# Shaping a minibinder for NAD(+) diphosphatase

The target is NAD(+) diphosphatase from Hyphomicrobiales.

Target sequence: MSFRLFDLPAREPSQFVGFAGNEIDRDAENRTDESVAAALADSRVRMLLFAGSKLLLKVRHELFVPWFDRAEAEAHLANLGDAILLGTDSLGPVLAATSGLSPDAPPEGLRALELRPVYVNGLIDEAALGAVAQAGGLLNWHRTHRFCSRCGGETAMRIGGYKRVCGKCAAEHFPRTDPVAIMLAVTRTHCLLGRSPHFPTGMYSALAGFIEPGETIENAVRRETFEESGIRLGRVAYHASQPWPFPMSLMIGCFGEALNEDVAFDGKELQDCRWFTRPETRAILSGTHPDGILCPPPAAIAHHLIRAWAEAE

Starting binder: MSKLEKLKKEYMRELYNDYKEYLESLGEDINKDILDEFLEKAKKIDDFEEFMALFFEYERKVSEAMWV

A model of the two together, with the target as the first chain:
Amino acid sequence: MSFRLFDLPAREPSQFVGFAGNEIDRDAENRTDESVAAALADSRVRMLLFAGSKLLLKVRHELFVPWFDRAEAEAHLANLGDAILLGTDSLGPVLAATSGLSPDAPPEGLRALELRPVYVNGLIDEAALGAVAQAGGLLNWHRTHRFCSRCGGETAMRIGGYKRVCGKCAAEHFPRTDPVAIMLAVTRTHCLLGRSPHFPTGMYSALAGFIEPGETIENAVRRETFEESGIRLGRVAYHASQPWPFPMSLMIGCFGEALNEDVAFDGKELQDCRWFTRPETRAILSGTHPDGILCPPPAAIAHHLIRAWAEAE
Amino acid sequence: MSKLEKLKKEYMRELYNDYKEYLESLGEDINKDILDEFLEKAKKIDDFEEFMALFFEYERKVSEAMWV
């Protein structure tokens, strides 16, 4: 048995998935109730803005810029009183806020886009996309935790958005990160893919499920794979992880050694689940599969699980 | 209908609309059937705690539909 840390590549697989490139210094221990005000007073401050669910983007010479300075944010109706602190980068403090602009009718020179087109089409750089994941997960949590789960009282944002405190019972509530196992069951020659009814036409992906209380990552991978497909797994190996702000998931990507090949699914969560050969999987990755079968885009972690296996010997 | 009952109905309608918009934001083109099911159940609920329980159940369903 060998300790393998020093045999790992210098660039870990997570560095290649979307939403994973955030360069913001969190400086979590120094957050205070004054941190946002201090950031707004700093002339270098920049912020992400969201109109409803849509990311606001400035159009500059056919490029998209997601960063607004304070004056631009104010001109575009940013709700600065509810801004959240992302941290600091090499250019200064960084916030995120909602905007009062209509998401369906942004002013000339702006676009308002859902996050899917942004990551599918690579419209912003990886560091910005990583900051969007941080902002998106926090904003999703704040929008849905206005009321205390202990007593029903209203909560208020504290310390730059990293907790909410109930005004009635004083209970503290902290941003959520939901762990999700996403796994590629494999043999030496085949990988297991499935599709849900709502996937784009022809798309298959790795199986996934929430990690339940009291589970290890490996046992969640084994349980979910068996429940959805009837495939039992032996060895399980971590590959990569991905922040996934839909709404606040952490995708934990693994491979599993299949011990049987007889797929059995009940149709409740999956529309189909089947084995693909390595040549078929390479055709899926290149967009040339004869039946039009597709995989998720390169920004999504499942793409990287599939590629890593398909390109291995 | 009493004045109190009308105020409760108005409050629940506003809550319904806020959370409907949130769920749509997570991928409405992918999650339409899940959203429609939520909306059909939610309109029958006038209790805040029951509504929030339903909402978090469906937030999980929408989250699951987005995994790729």

Every structure and binding outcome here comes from computation, with nothing measured in the laboratory.

## Along the binder's first and third helices

What do Y22F and L26Q do in helix 1?

Predicted binding stays about level with the parent, meaning the best design so far, which for now remains the starting binder. Without its hydroxyl, binder residue 22 still rests against the target's Asn140, Arg143 and Thr144, and it also reaches Pro247. The polar Gln26 only grazes the target's Phe246 and Pro247, where leucine makes a hydrophobic contact. Gains and losses may offset each other.

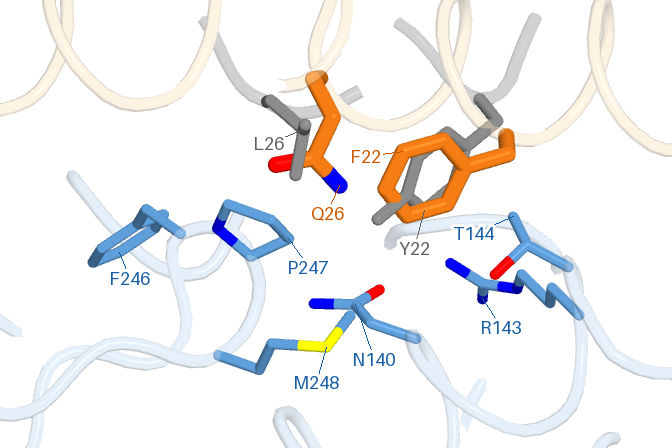
Y22F and L26Q near target Asn140, Arg143, Thr144, Phe246 and Pro247, with old side chains in gray, new ones in orange and target residues in blue. In every panel, a dashed line is a polar contact in that particular model; the description keeps to bonds found in a majority of the models.

How does the binder fare with S25K in helix 1 and M52V in helix 3?

The mutant roughly ties with the parent in silico and is set aside. Where Ser25 only brushes the target, Lys25 forms a salt bridge with target Asp104, but it also lies against target Lys54, so repulsion may cancel the attraction. Shortening binder Met52 to valine removes just a faint contact with target Thr144.

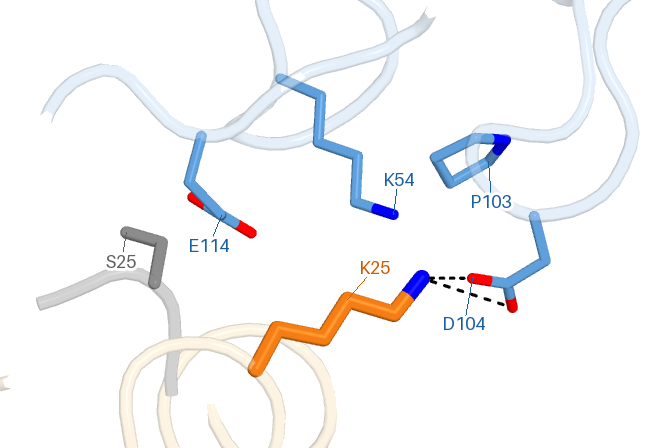
S25K, with the old binder laid onto the new pose, near target Lys54, Pro103, Asp104 and Glu114.

What about E21M in helix 1 together with F48I in helix 3?

This pair is predicted to impair binding and is dropped. In the parent, Glu21 forms a salt bridge with target Arg143, and Phe48 leans on target Phe147. The mutant cannot be placed reliably on the target, so its contacts are unknown and neither substitution can be singled out.

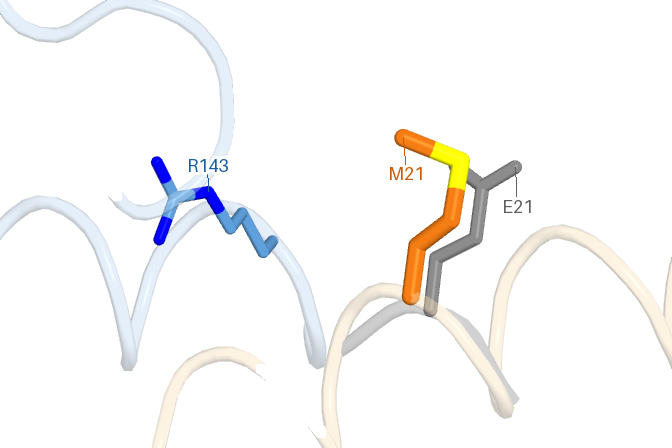
E21M shown with target Arg143.

What happens with F55L alone, in helix 3?

The mutant comes out far ahead in the prediction and becomes the parent. Phe55 sits against target Thr144, whereas the smaller leucine hardly reaches it. Elsewhere, binder Tyr11 gains hydrogen bonds to the backbone of target Arg143 and His145, and binder Leu4 meets target Phe147. Meanwhile the binder's Glu21 and Tyr22 let go of target Arg143. A plausible reading is that removing the bulky ring lets the early part of helix 1 settle against the target, which more than repays the lost contacts.

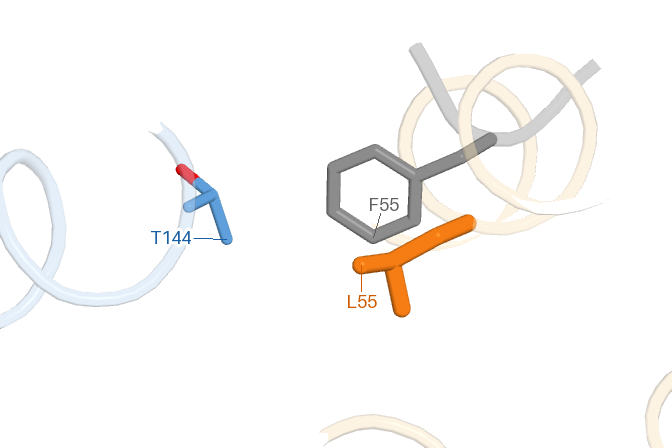
F55L beside target Thr144.

## The N-terminal part of helix 1

With Leu55 in place, what is the effect of K8E and L15F?

The mutant is predicted to bind far worse, so the parent stays. Glu8 still touches target Phe147 but lacks the hydrogen bond that Lys8 makes to the backbone of target Gly152, and a charged glutamate side chain cannot donate one. Phe15 keeps leucine's contact with target Arg143 and extends to Thr144. Binder Tyr11 also loses its hydrogen bonds to the backbone of target His145 and Arg146. The missing donor, the added bulk or both could be unseating the helix.

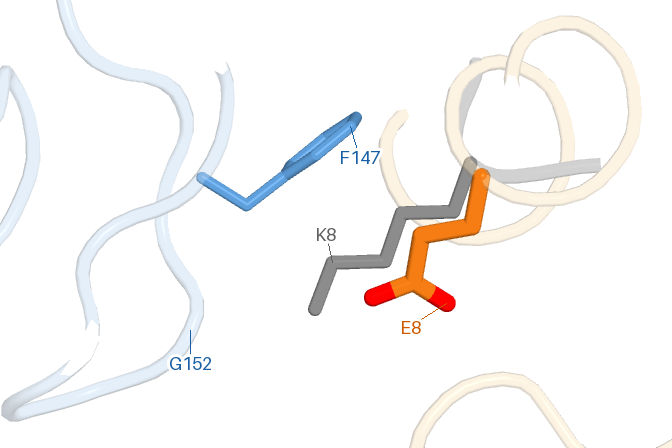
K8E beside target Phe147 and Gly152.

And if the substitution is K8Q, on its own?

Predicted binding is essentially unchanged, and Lys8 is retained. Like lysine, glutamine lies against target Phe147 and hydrogen-bonds to the backbone of Gly152. This suggests that position 8 can do without a positive charge when a hydrogen-bond donor remains.

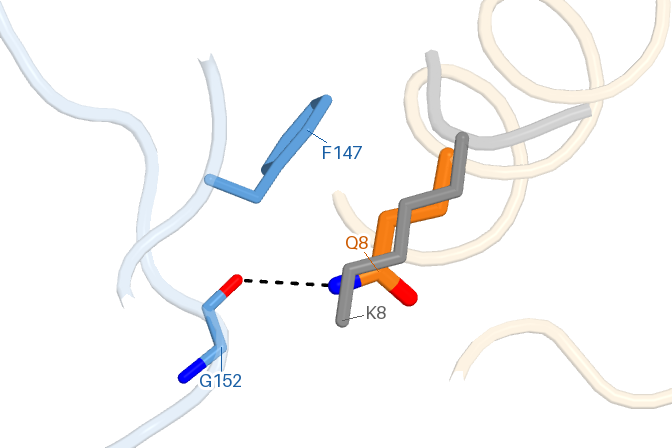
K8Q beside target Phe147 and Gly152.

Does L7E in helix 1, paired with E28L in the following loop, make a difference?

The mutant performs about as well as the parent in silico and is not kept. Leu7 skims the target's Arg146, Phe147 and Glu154, while Glu7 puts a negative charge near that same Glu154. Binder residue 28 gives up a slight touch on target Pro200. Both positions seem peripheral, and surrounding water may soften the repulsion.

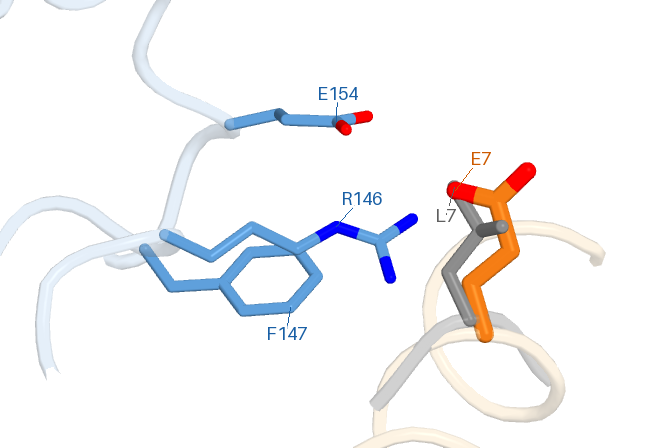
L7E near target Arg146, Phe147 and Glu154.

## The end of helix 3 and the binder's periphery

What does reversing a charge with E64R do, late in helix 3?

The prediction hardly moves, and the parent stands. Glu64 only grazes the target's His198 and Phe210, whereas Arg64 forms salt bridges with the target's Glu224, Glu228 and Glu269. The cost of stripping water from these charges and fixing a flexible side chain may use up what the pairing offers.

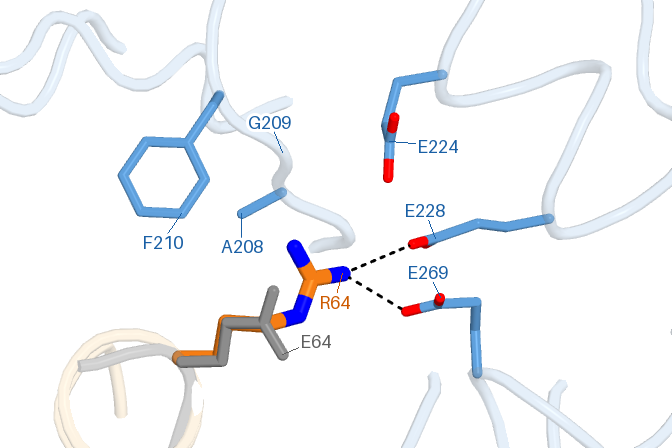
E64R with target Phe210, Glu224, Glu228 and Glu269.

How does A65Y fare, one residue along?

It also comes out about even in the prediction and is not carried forward. Ala65 touches target His198 and hydrogen-bonds to it through the binder's backbone. Tyr65 keeps the contact but not the bond, so the larger ring appears to bring no net benefit.

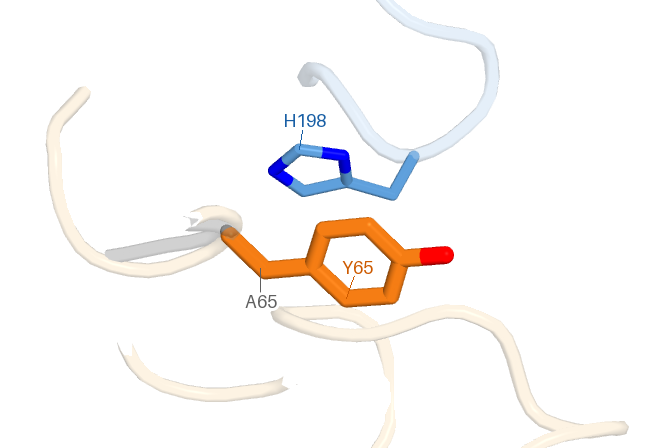
A65Y beside target His198.

What follows from E14Q in helix 1 and E28D in the loop after it?

Binding is predicted to be much the same, and the parent is unchanged. Gln14 loses glutamate's faint contact with target Arg146, and binder residue 28 brushes target His198 instead of Pro200. The binder's last residue, Val68, shifts from the target's Arg116 and Phe199 toward Trp244, Ala300 and Ala302, which suggests that the tip has alternative resting places of similar worth.

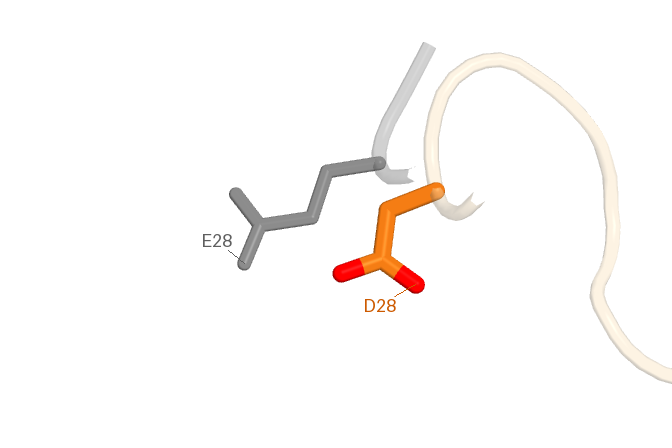
E28D, with no target residue close enough to be drawn.

What about K41E in helix 2?

This mutant underperforms in silico and is discarded. Neither lysine nor glutamate here has a lasting contact with the target. Binder Val68 shifts, but much as it does in the previous, neutral mutant, so the contacts do not explain the loss.

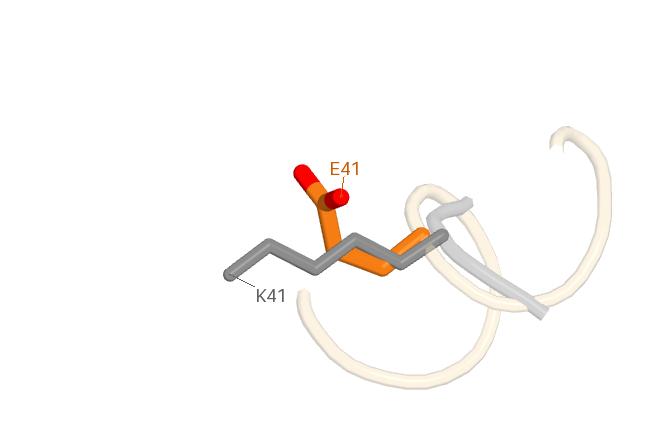
K41E, with no target residue near enough to be shown.

## Around the target's Phe147 and Phe210

What happens when Y11F removes a hydroxyl from helix 1?

The mutant falls far behind in the prediction, and Tyr11 stays. The tyrosine hydrogen-bonds to the target backbone along Arg143, Thr144, His145 and Arg146. Phenylalanine still lies against the target's Arg146 and Phe147, but all those bonds vanish, and binder Leu15 loses contact with target Arg143. Because the hydroxyl is the only chemical difference, it very likely anchors the helix to this stretch of backbone.

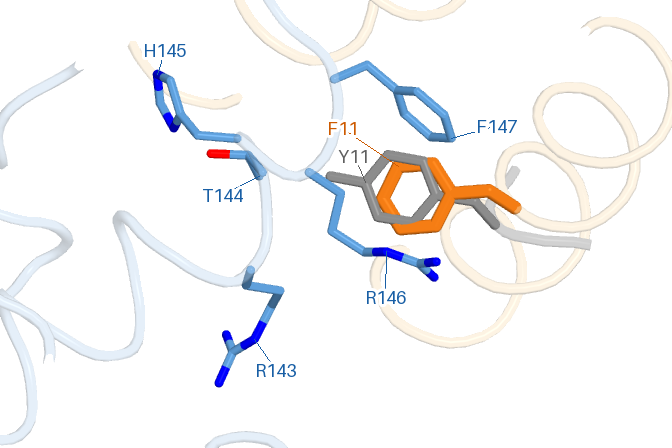
Y11F beside the target stretch from Arg143 to Phe147.

How does R60F in helix 3 compare with the parent?

It is predicted to bind worse and is left behind. Arginine and phenylalanine both rest on target Phe210, so the contacts offer no clear reason. Arginine's charge or flexible reach may suit the site better than a rigid ring, but that is conjecture.

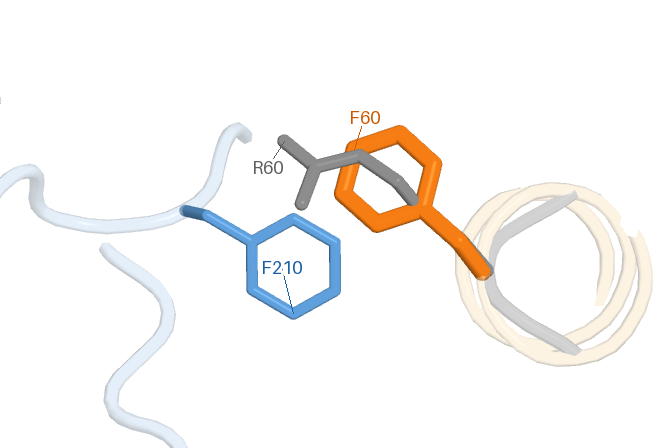
R60F beside target Phe210.

What comes of L7K in helix 1 with W67F in the C-terminal tail?

The pair is predicted to improve binding, and this mutant becomes the parent. Lys7 turns leucine's glancing contact with target Glu154 into a salt bridge. Phe67 occupies the same largely hydrophobic site as tryptophan, formed by the target's Val180, Ala208, Gly209, Phe210 and Met251, although the backbones of binder Met66 and Val68 lose hydrogen bonds to the target. The gain could come from the charge pair, the smaller ring or both. Since the L7E mutant shows no clear penalty, charge at position 7 cannot be assumed to explain it.

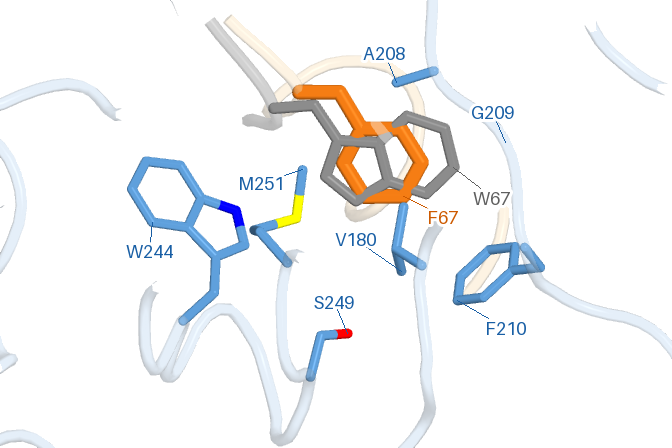
W67F among target Val180, Ala208, Gly209, Phe210 and Met251.

From this parent, what do R60Q in helix 3 and F67L in the tail do?

The mutant underperforms by a wide margin in silico and is rejected. Gln60 keeps arginine's contact with target Phe210. Leu67 touches the target's Trp244 and Met251 but no longer meets Val180, Ala208, Gly209 or Phe210, and binder Ala65 loses its hydrogen bond to target His198. Vacating the ring's site is a likely cause, though R60F also fares poorly, so the loss of arginine may contribute.

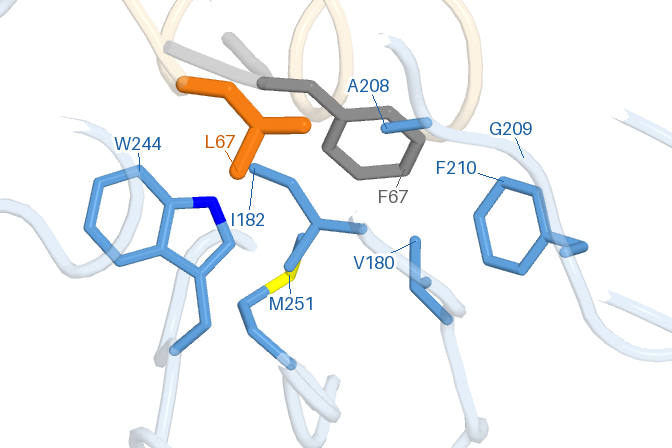
F67L with target Val180, Ala208, Gly209, Phe210, Trp244 and Met251.

## The interface as a whole

The best design overall carries L7K, F55L and W67F. It is predicted to bind far better than the starting binder, and its interface is modelled with confidence.

Final binder: MSKLEKKKKEYMRELYNDYKEYLESLGEDINKDILDEFLEKAKKIDDFEEFMALLFEYERKVSEAMFV

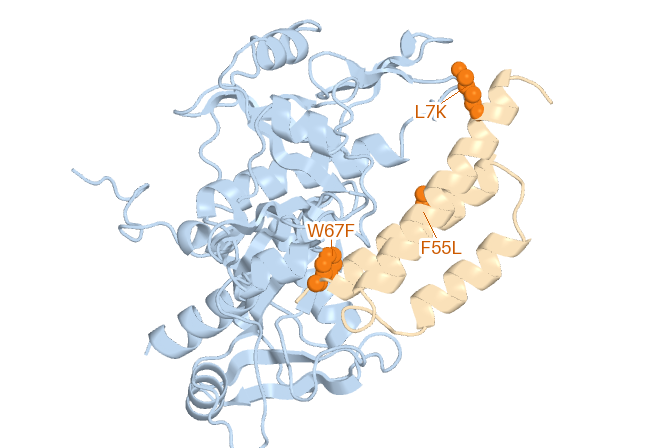
The whole final complex, with the target in pale blue, the binder in pale orange and the side chains that differ from the start as orange spheres.

What does this target want from a binder?

The predictions favor a hold on two regions. Along the target's Arg143 to Phe147, they favor a tyrosine at binder position 11, whose hydroxyl can bond to the backbone, and leucine over the bulkier phenylalanine at position 55. Lysine or glutamine at position 8 supplies a donor for the backbone of target Gly152, and lysine at position 7 may help by pairing with target Glu154.

Around the target's Phe210 and Met251, they favor an aromatic ring at binder position 67, phenylalanine in the best design, with arginine kept at position 60.

The predictions argue against removing the Tyr11 hydroxyl and against R60F or K41E. They also disfavor the pairs K8E with L15F, E21M with F48I, and R60Q with F67L, though the blame within each pair is unresolved. Extra salt bridges from binder positions 25 and 64 bring no predicted gain, so preserving the backbone hydrogen bonds of Tyr11 and the aromatic fit at position 67 appears to matter more than adding charge pairs.